The target is the B5 domain of the phenylalanine--tRNA ligase beta subunit from Rhodospirillum rubrum. The site on it combines a helical surface with neighboring loops, and the binder is an antibody Fv made of VH and VL chains.

Target sequence: VWRRTIALRPARVARLGGVAVERAEMVAKLRALGCTVEDDGAEALRVDPPSWRVDIGAEHDLIEEVVRLHGFDLVPA

Starting design: VH: QVQLVQSGAEVKKPGASVKVSCKASGYTFTTYDINWVRQAPRQGLEWMGMINPHNGAARYAQKFKDRVTMTRDTSTSTVYMELSSLRSEDTAVYYCAREGHGLAFQALAYWGQGTLVTVSS VL: DIVMTQTPLSLSVTPGQPASISCRSSESLLLSPSYSLLYWYLHKPGQPPQLLIYLASNRASGVPDRFSGSGSGTDFTLKISRVEAEDVGVYYCMQSKKAPYTFGGGTKVEIK

Co-folded model of the target and the binder:
């Protein structure tokens, strides 16, 4: 599947990634990657990854990208 | 007004340590990473590492990994860079710098005034 | 480490004339097709460095529009359409694709 909408919960980035990244900063980073991001104020962001990123299929993949762009590696689960 | 104010100049002997402070104001201290960059005389800029003020995690350039420690104190909104086993080639101006917001992530958008560290025998 | 190569090492420019600085990286700096992790800084005498351009082509707040950045991947250019006296200093490119973040060797711009 080259296109899908993934729900990204900003609170999970802090819990799983160990970093404090504000919601607006997550949106900016994801859009810079080529994602389409809908932010209607709900708990989760609705994120469509770009077609060339077949490795992004679930919320944890988006968390890894946000953490990586923040400048730190994601801690393995 | 984001502001980064660094501690004053230091004169050290080889083998000593130096600890430079960088006090942040004008924003929520824990939200943005602080980077350290130095410039030796007649040299270019050199990145030393960064610290996440939220949890204190730090990432160091391999060149400095054994000699540098970056810490923070959230109660005073201050980050510290300590460089040990000083050599004459460590003489430089040391800068702290905060990353930008939005699309300016990872950019070094706000800089402290710099701290001259002189290492001489 | 990603090596950043700047040319020229120095420029002497008549006021009001354009200037152009090249920066090349040893590896691709692409984050996505639209953005490269490449930044430009100006280090004026007696001041800390200041951010001019982020993500190759975006001007930082307060930077005059005579400064523009272009390029993608490995080959980048900073242009000053009309050099003014306050533009004197050393210009650096930087990459943030991989730690350690690395800078170019600098390009000194002077007024003649």
């Amino acid at each position: 599947v080259w296109r899908r909408t993934i729900a990204l919960r900003p609170a999970r980035v802090a819990r799983l990634g160990g970093v404090a990244v504000e919601r607006a900063e997550m949106v900016a980073k994801l859009r810079a990657l080529g994602c389409t991001v809908e932010d209607d104020g709900a708990e989760a962001l609705r994120v469509d990854p770009p077609s060339w990123r077949v490795d992004i299929g679930a919320e944890h993949d988006l968390i890894e990208e946000v953490v990586r762009l923040h400048g730190f590696d994601l801690v393995p689960a | 007004q984001v502001q980064l104010v660094q501690s004053g100049a230091e004169v050290k002997k080889p083998g000593a340590s130096v600890k430079v402070s960088c006090k942040a104001s004008g924003y929520t201290f824990t939200t943005y990473d602080i980077n350290w960059v130095r410039q030796a005389p007649r040299q270019g800029l050199e990145w030393m590492g960064m610290i996440n003020p939220h949890n204190g995690a730090a990432r160091y350039a391999q060149k400095f990994k054994d000699r540098v420690t970056m810490t923070r104190d959230t109660s005073t909104s201050t980050v510290y860079m300590e460089l040990s086993s000083l050599r004459s080639e460590d003489t430089a101006v040391y800068y702290c710098a905060r990353e930008g917001h939005g699309l300016a992530f990872q950019a070094l958008a706000y800089w402290g005034q710099g701290t001259l560290v002189t290492v001489s025998s | 480490d990603i090596v950043m190569t700047q040319t020229p090492l120095s420029l002497s420019v008549t006021p009001g004339q354009p200037a152009s600085i090249s920066c090349r990286s040893s590896e691709s700096l692409l984050l996505s097709p639209s953005y490269s992790l490449l930044y430009w800084y100006l280090h004026k005498p007696g001041q800390p460095p200041q951010l001019l351009i982020y993500l190759a082509s975006n001007r930082a707040s307060g930077v005059p529009d005579r400064f523009s950045g272009s390029g993608s991947g490995t080959d980048f250019t900073l242009k000053i359409s009309r050099v003014e006296a306050e533009d004197v200093g050393v210009y650096y490119c930087m990459q943030s694709k991989k730690a350690p973040y690395t800078f170019g060797g600098g390009t000194k711009v002077e007024i003649k």

Residues are numbered sequentially along each chain, not by an antibody scheme. Every structure and binding outcome here is a computed prediction, and none comes from an experiment.

At the start, the target's helical residues K29, A32, L33 and L69 form a patch covered by VH F105 and the first CDR loop of VL. Target E25 takes hydrogen bonds from VH Y32 and the backbone of VH G102, while target H70 pairs with VH D33. CDR-H2 meets the target loops, at G18 and A20 in one stretch and at G71 and F72 in another. Each round makes its changes in the parent, meaning the best design so far, and is judged against it.

## Round 1: VH N55D and G102E

Together, VH N55D and G102E are predicted to diminish binding. In the parent, VH N55 hydrogen bonds to the backbone of target G18, and the VH G102 backbone to target E25. The variant has no reliable modelled pose. Aspartate lacks asparagine's donor group and glutamate puts negative charge near target E25, so either could be responsible.

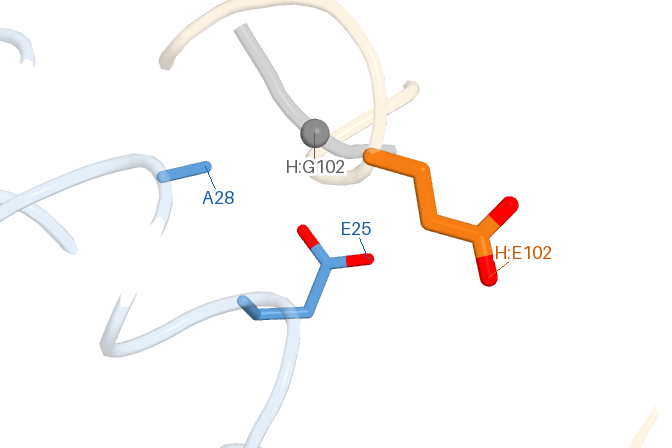
VH G102E is laid onto the parent's pose near target E25 and A28, with the old side chain gray, the new one orange and target residues blue. The close-ups each come from a single predicted structure, whose polar contacts are dashed; the discussion ignores those that don't recur across predictions.

## Round 2: VH Y32M and D33Y

With VH Y32M and D33Y, predicted binding is much weaker. Methionine cannot reproduce the tyrosine's hydrogen bond to target E25, and a bulky ring at VH 33 may not fit where aspartate bonds to and rests against target H70. No trustworthy complex emerges, and the effects of the two changes cannot be separated.

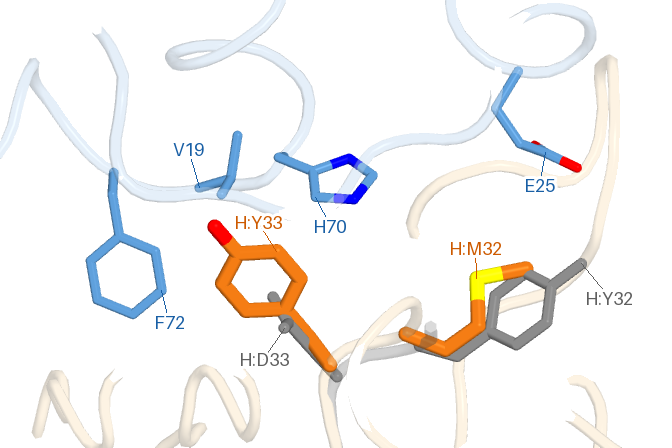
VH Y32M and D33Y are shown with target V19, E25, H70 and F72.

## Round 3: VH G102H

VH G102H is strongly disfavored by the calculation. The parent's glycine bonds to target E25 through its backbone, which requires the main chain to come close. A histidine ring plausibly obstructs that approach, although the variant's placement is too uncertain to confirm this.

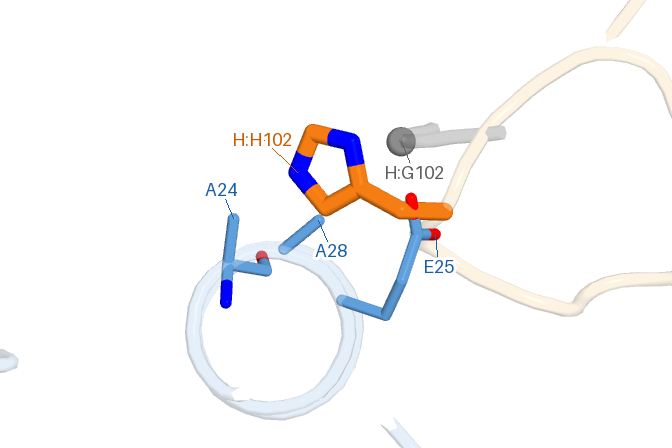
VH G102H is overlaid on the parent's pose beside target A24, E25 and A28.

## Round 4: VH D33H

VH D33H leaves predicted binding essentially unchanged. Histidine still lies against target H70, but its hydrogen bond now goes to that residue's backbone. Elsewhere, VH N52 loses its contact with target F72, and VH N55 its bond to the target G18 backbone. The interface seems to rearrange without net benefit, and the parent keeps its aspartate.

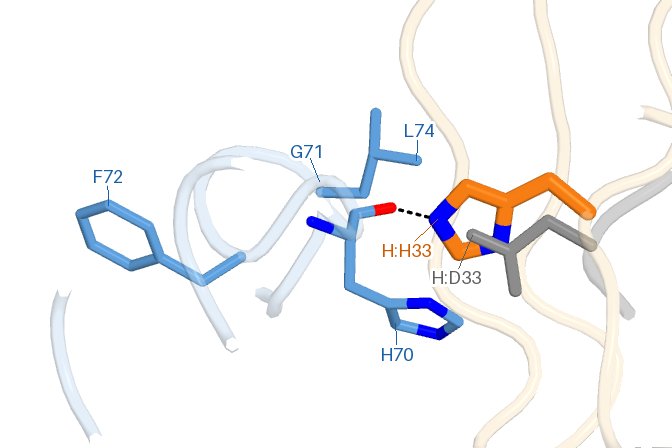
VH D33H appears with target H70, G71, F72 and L74.

## Round 5: VH A57L and G102N

The predicted effect of VH A57L with G102N is strongly negative. In the parent, VH A57 only grazes target F72, whereas VH G102 makes the backbone bond to target E25. That makes the glycine the likelier source of the loss, but a paired change with no dependable pose cannot settle the matter.

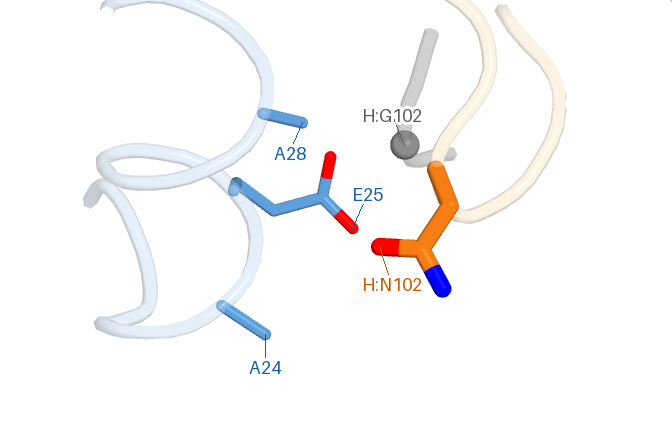
VH G102N is placed on the parent's pose near target A24, E25 and A28.

## Round 6: VH Q106N

Predicted binding is sharply reduced by VH Q106N. The parent's glutamine hydrogen bonds to the backbone of target L69. Asparagine offers the same amide on a side chain one carbon shorter, so insufficient reach is a reasonable inference, though there is no reliable structure to check. A chemically conservative change can still be a large geometric one.

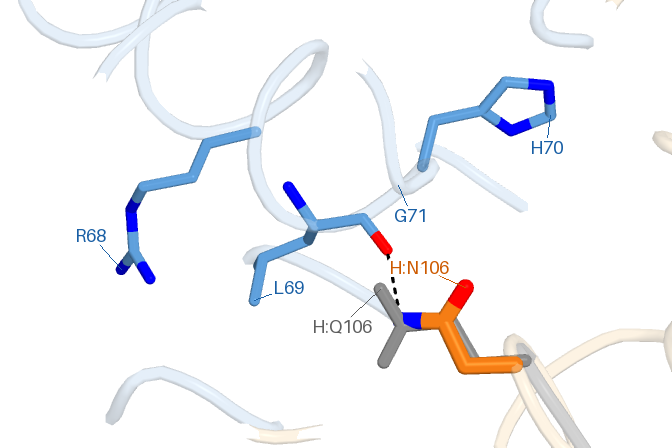
VH Q106N is shown beside target R68, L69, H70 and G71.

## Round 7: VH E99Q and H101Y

Combining VH E99Q and H101Y makes predicted binding far weaker. Both original residues make only marginal contact, VH E99 with target H70 and VH H101 with target E25, and the variant cannot be placed with confidence. These contacts do not explain the loss, which might instead involve the shape of CDR-H3.

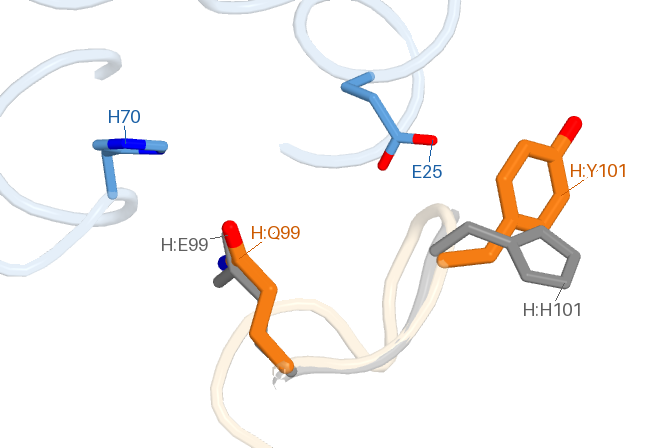
VH E99Q and H101Y are laid onto the parent's pose with target E25 and H70.

## Round 8: VH N52Y

VH N52Y is predicted to diminish binding greatly. The parent's asparagine sits against target F72. An aromatic partner for that ring might seem attractive, yet the calculation finds no convincing pose, perhaps because the space is too tight for tyrosine.

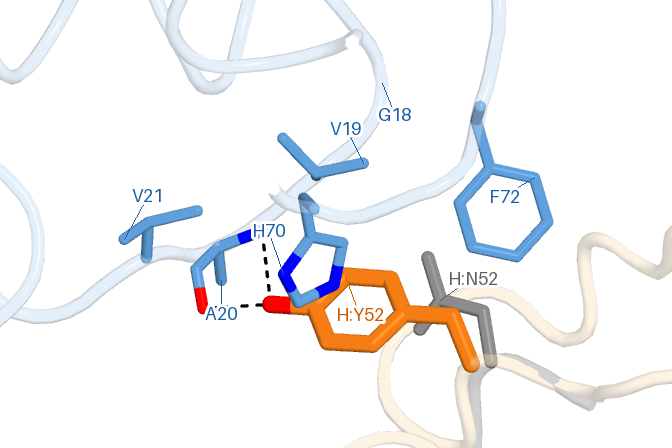
VH N52Y is drawn among target G18, V19, A20, H70 and F72.

## Round 9: VH G102N

On its own, VH G102N has a strongly negative predicted effect. No credible pose remains to show the backbone bond to target E25. This change is therefore enough to produce a loss like that of round 5, while the effect of VH A57L remains unknown.

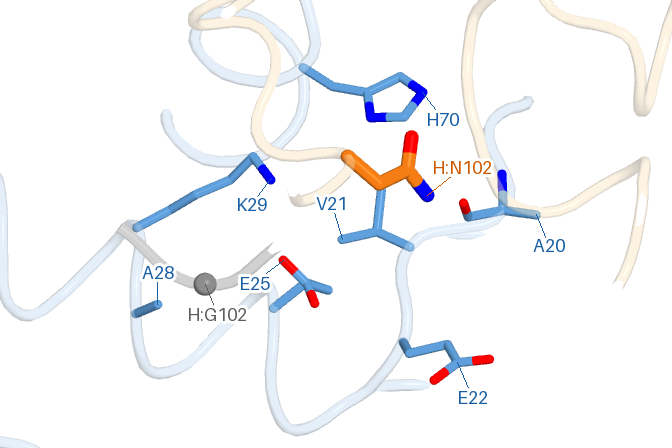
VH G102N is overlaid on the parent's pose amid target E22, E25, A28 and K29.

## Round 10: VH N52W

The calculation heavily disfavors VH N52W. An even larger ring replaces the compact amide next to target F72, and again the complex is poorly defined. Taken together, tyrosine and tryptophan suggest that this position has little room to spare.

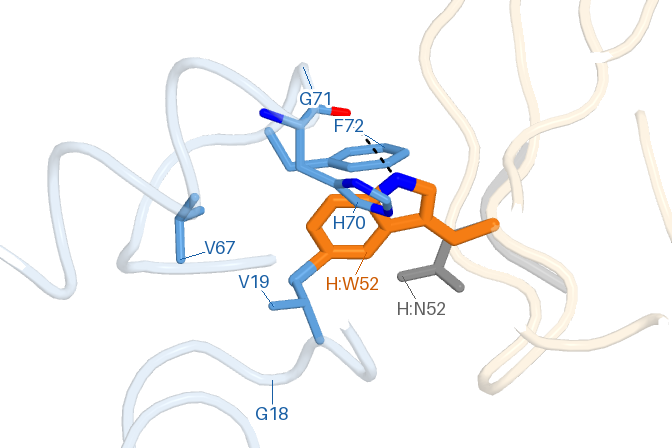
VH N52W appears with target G18, V19, H70, G71 and F72.

## Round 11: VH G102L

Predicted binding is much weaker with VH G102L. As with the other replacements for the glycine that bonds to target E25, no reliable pose results. Acidic, aromatic, amide and aliphatic side chains have all appeared here in disfavored variants. The likely need is for glycine's small size or its unusual backbone freedom, and the starting design remains the parent.

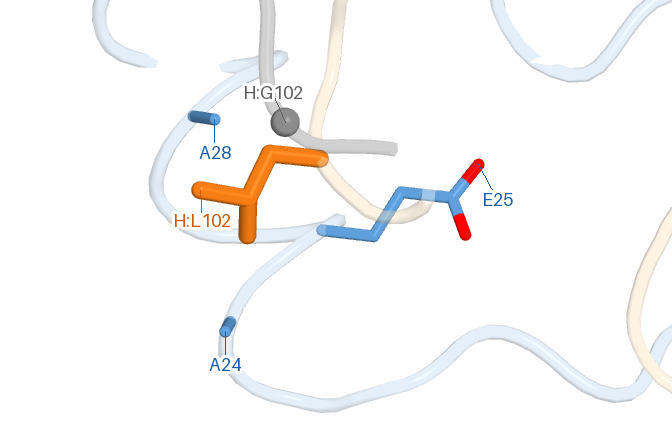
VH G102L is shown near target A24, E25 and A28.

## Round 12: VH H54F

VH H54F is predicted to boost binding. Histidine rests on target A20 alone, whereas phenylalanine lies along target G18, V19 and A20, and VH T31 also gains contact with target A20. A nonpolar ring probably suits this loop of small and hydrophobic residues better than a polar one does. The change is carried forward.

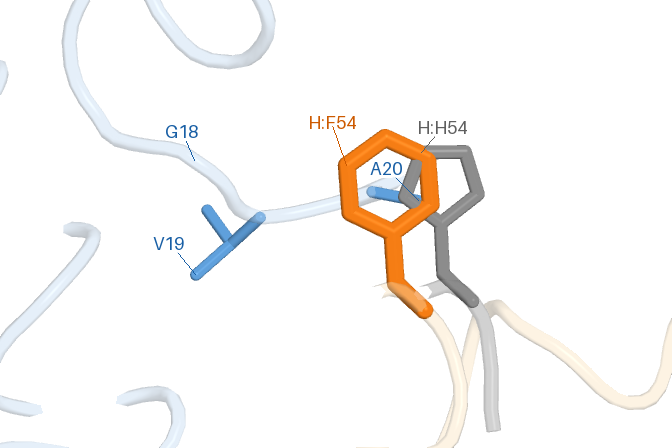
VH H54F is drawn with target G18, V19 and A20.

## Round 13: VH N55Y

Against the new parent, VH N55Y greatly reduces predicted binding. It removes the amide that hydrogen bonds to the target G18 backbone, and the variant's pose is uncertain. A short hydrogen bond donor may be what this position needs, a reading that also fits the paired change to aspartate in round 1.

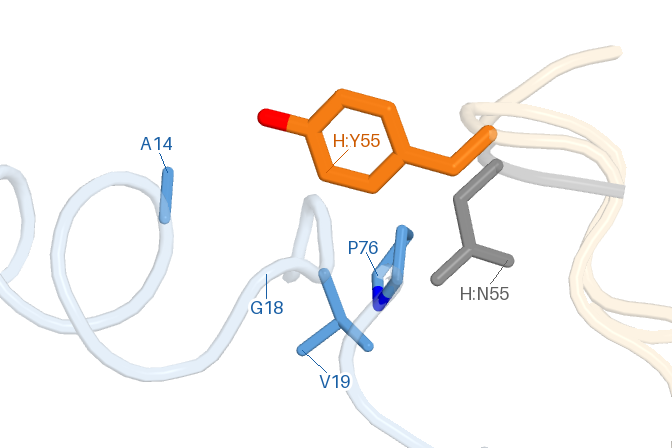
VH N55Y appears beside target A14, G18, V19 and P76.

## Round 14: VH E99N

Predicted binding is improved by VH E99N. Old and new residues alike only brush target H70, so direct contacts do not account for the gain. A shorter, neutral side chain may be easier to accommodate. Round 7 also removed this charge, but VH H101Y obscures that comparison. The parent now carries VH F54 and N99.

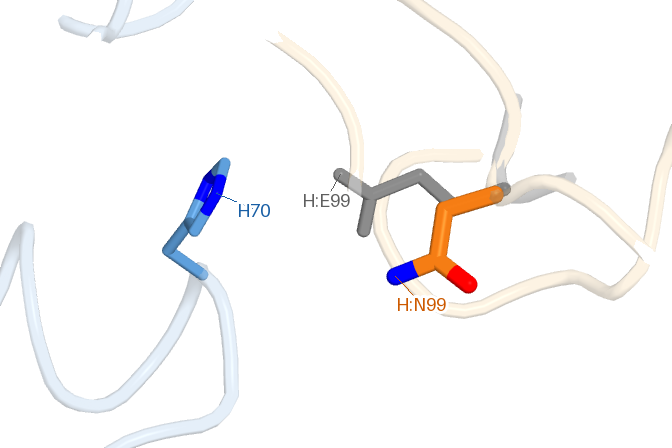
VH E99N is shown with target H70.

## Round 15: VH A57N

With VH A57N, predicted binding stays about the same. Like alanine, asparagine makes only glancing contact with target F72, so its amide apparently finds nothing useful to do. The parent retains alanine.

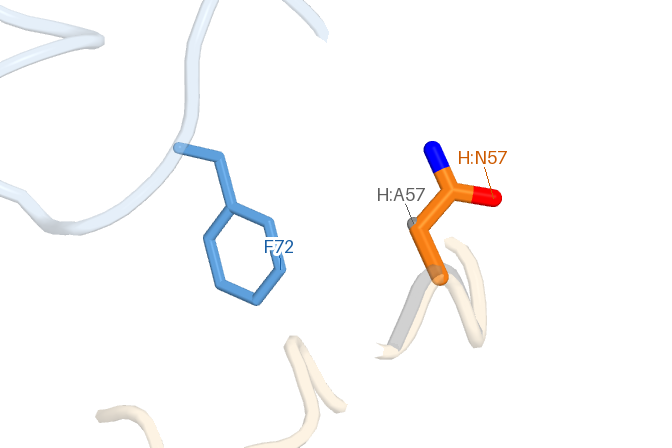
VH A57N is drawn next to target F72.

## Round 16: VH T31I

The predicted effect of VH T31I is large and negative. In the current parent, threonine contacts target A20, and isoleucine keeps that contact while also reaching target E22. Losing a hydroxyl and placing hydrocarbon beside a carboxylate may be costly, though the contacts alone do not explain so large a drop. Threonine stays.

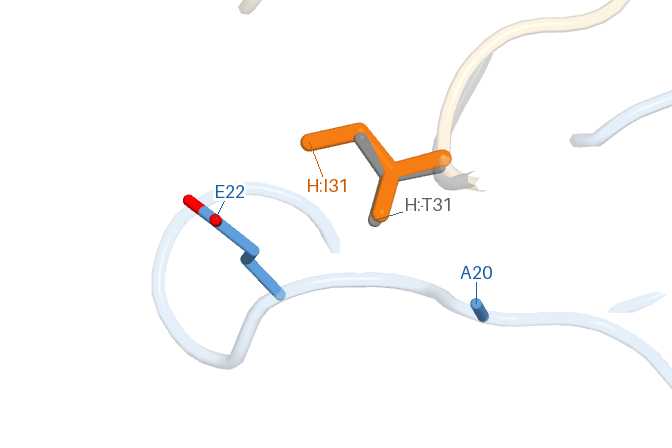
VH T31I appears with target A20 and E22.

## Round 17: VH D33N and R59K

With VH D33N and R59K together, predicted binding is much stronger. In the parent, VH D33 hydrogen bonds to target H70 and lies against both H70 and F72. Asparagine keeps the bond and the F72 contact, and adds a bond to the H70 backbone in place of the packing on that residue. Its amide can donate to a backbone carbonyl, which a charged aspartate cannot.

At VH 59, lysine preserves arginine's bond to the target G71 backbone but gives up its contact with target F72. The new bond from VH N33 is a tempting explanation, but neither change is tested alone, so the gain belongs to the pair. Both are kept.

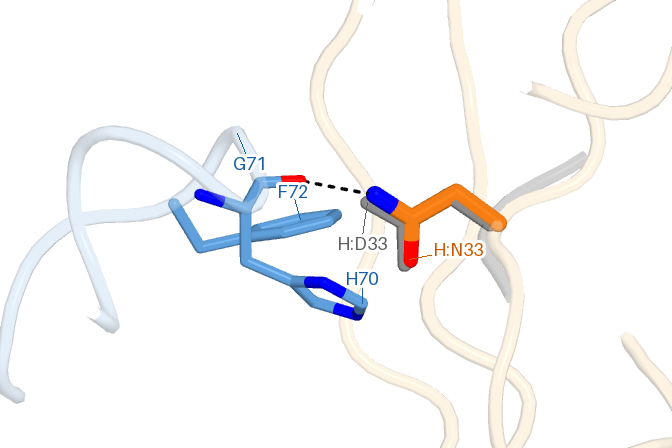
VH D33N is shown with target H70, G71 and F72.

## The resulting design

The best design in the series carries VH D33N, H54F, R59K and E99N, with VL unaltered. Its predicted binding is far stronger than that of the starting design, and its interface is modelled with confidence.

Final sequence: VH: QVQLVQSGAEVKKPGASVKVSCKASGYTFTTYNINWVRQAPRQGLEWMGMINPFNGAAKYAQKFKDRVTMTRDTSTSTVYMELSSLRSEDTAVYYCARNGHGLAFQALAYWGQGTLVTVSS VL: DIVMTQTPLSLSVTPGQPASISCRSSESLLLSPSYSLLYWYLHKPGQPPQLLIYLASNRASGVPDRFSGSGSGTDFTLKISRVEAEDVGVYYCMQSKKAPYTFGGGTKVEIK

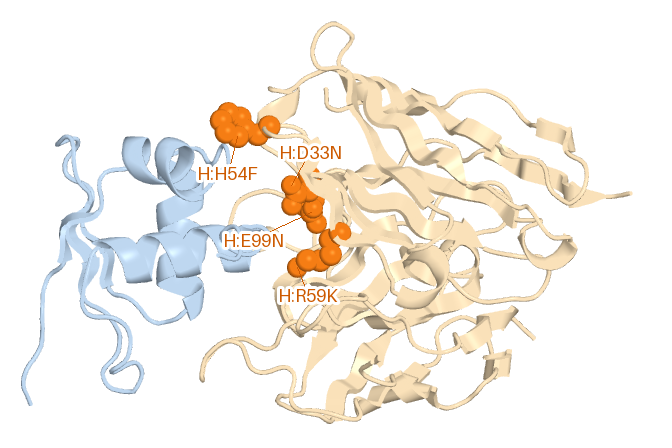
The whole final complex shows the target in pale blue and the binder in pale orange, with side chains that differ from the start as orange spheres.

## What this target wants from a binder

The predictions favor polar groups of the right length facing the target's exposed backbone. In the final model, VH N52 and N55 bond to the main chain at target G18, VH Q106 at L69, VH N33 at H70 and VH K59 at G71. VH N33 also bonds to the target H70 side chain. At VH 102 the preference is for glycine, whose own backbone meets target E25.

Nonpolar contacts complete the modelled interface. Phenylalanine is favored at VH 54, along target G18 to A20, and VH M50 joins VH N33 and N52 around target F72. VH F105 covers target K29, A32 and L69, while VL L31, S32 and Y35 gather around target A32 and its neighbors, and VL P33 meets target W52. VH M50, VH F105 and the VL residues are never varied, so their importance rests on modelled contacts alone.

The calculation also prefers threonine to isoleucine at VH 31 and asparagine to glutamate at VH 99. It argues against adding a side chain at VH 102, shortening VH Q106, or placing large rings at VH 52 or 55. Within CDR-H2, the favored pattern is a hydrophobic ring at VH 54 flanked by compact amides that bond to the target's backbone.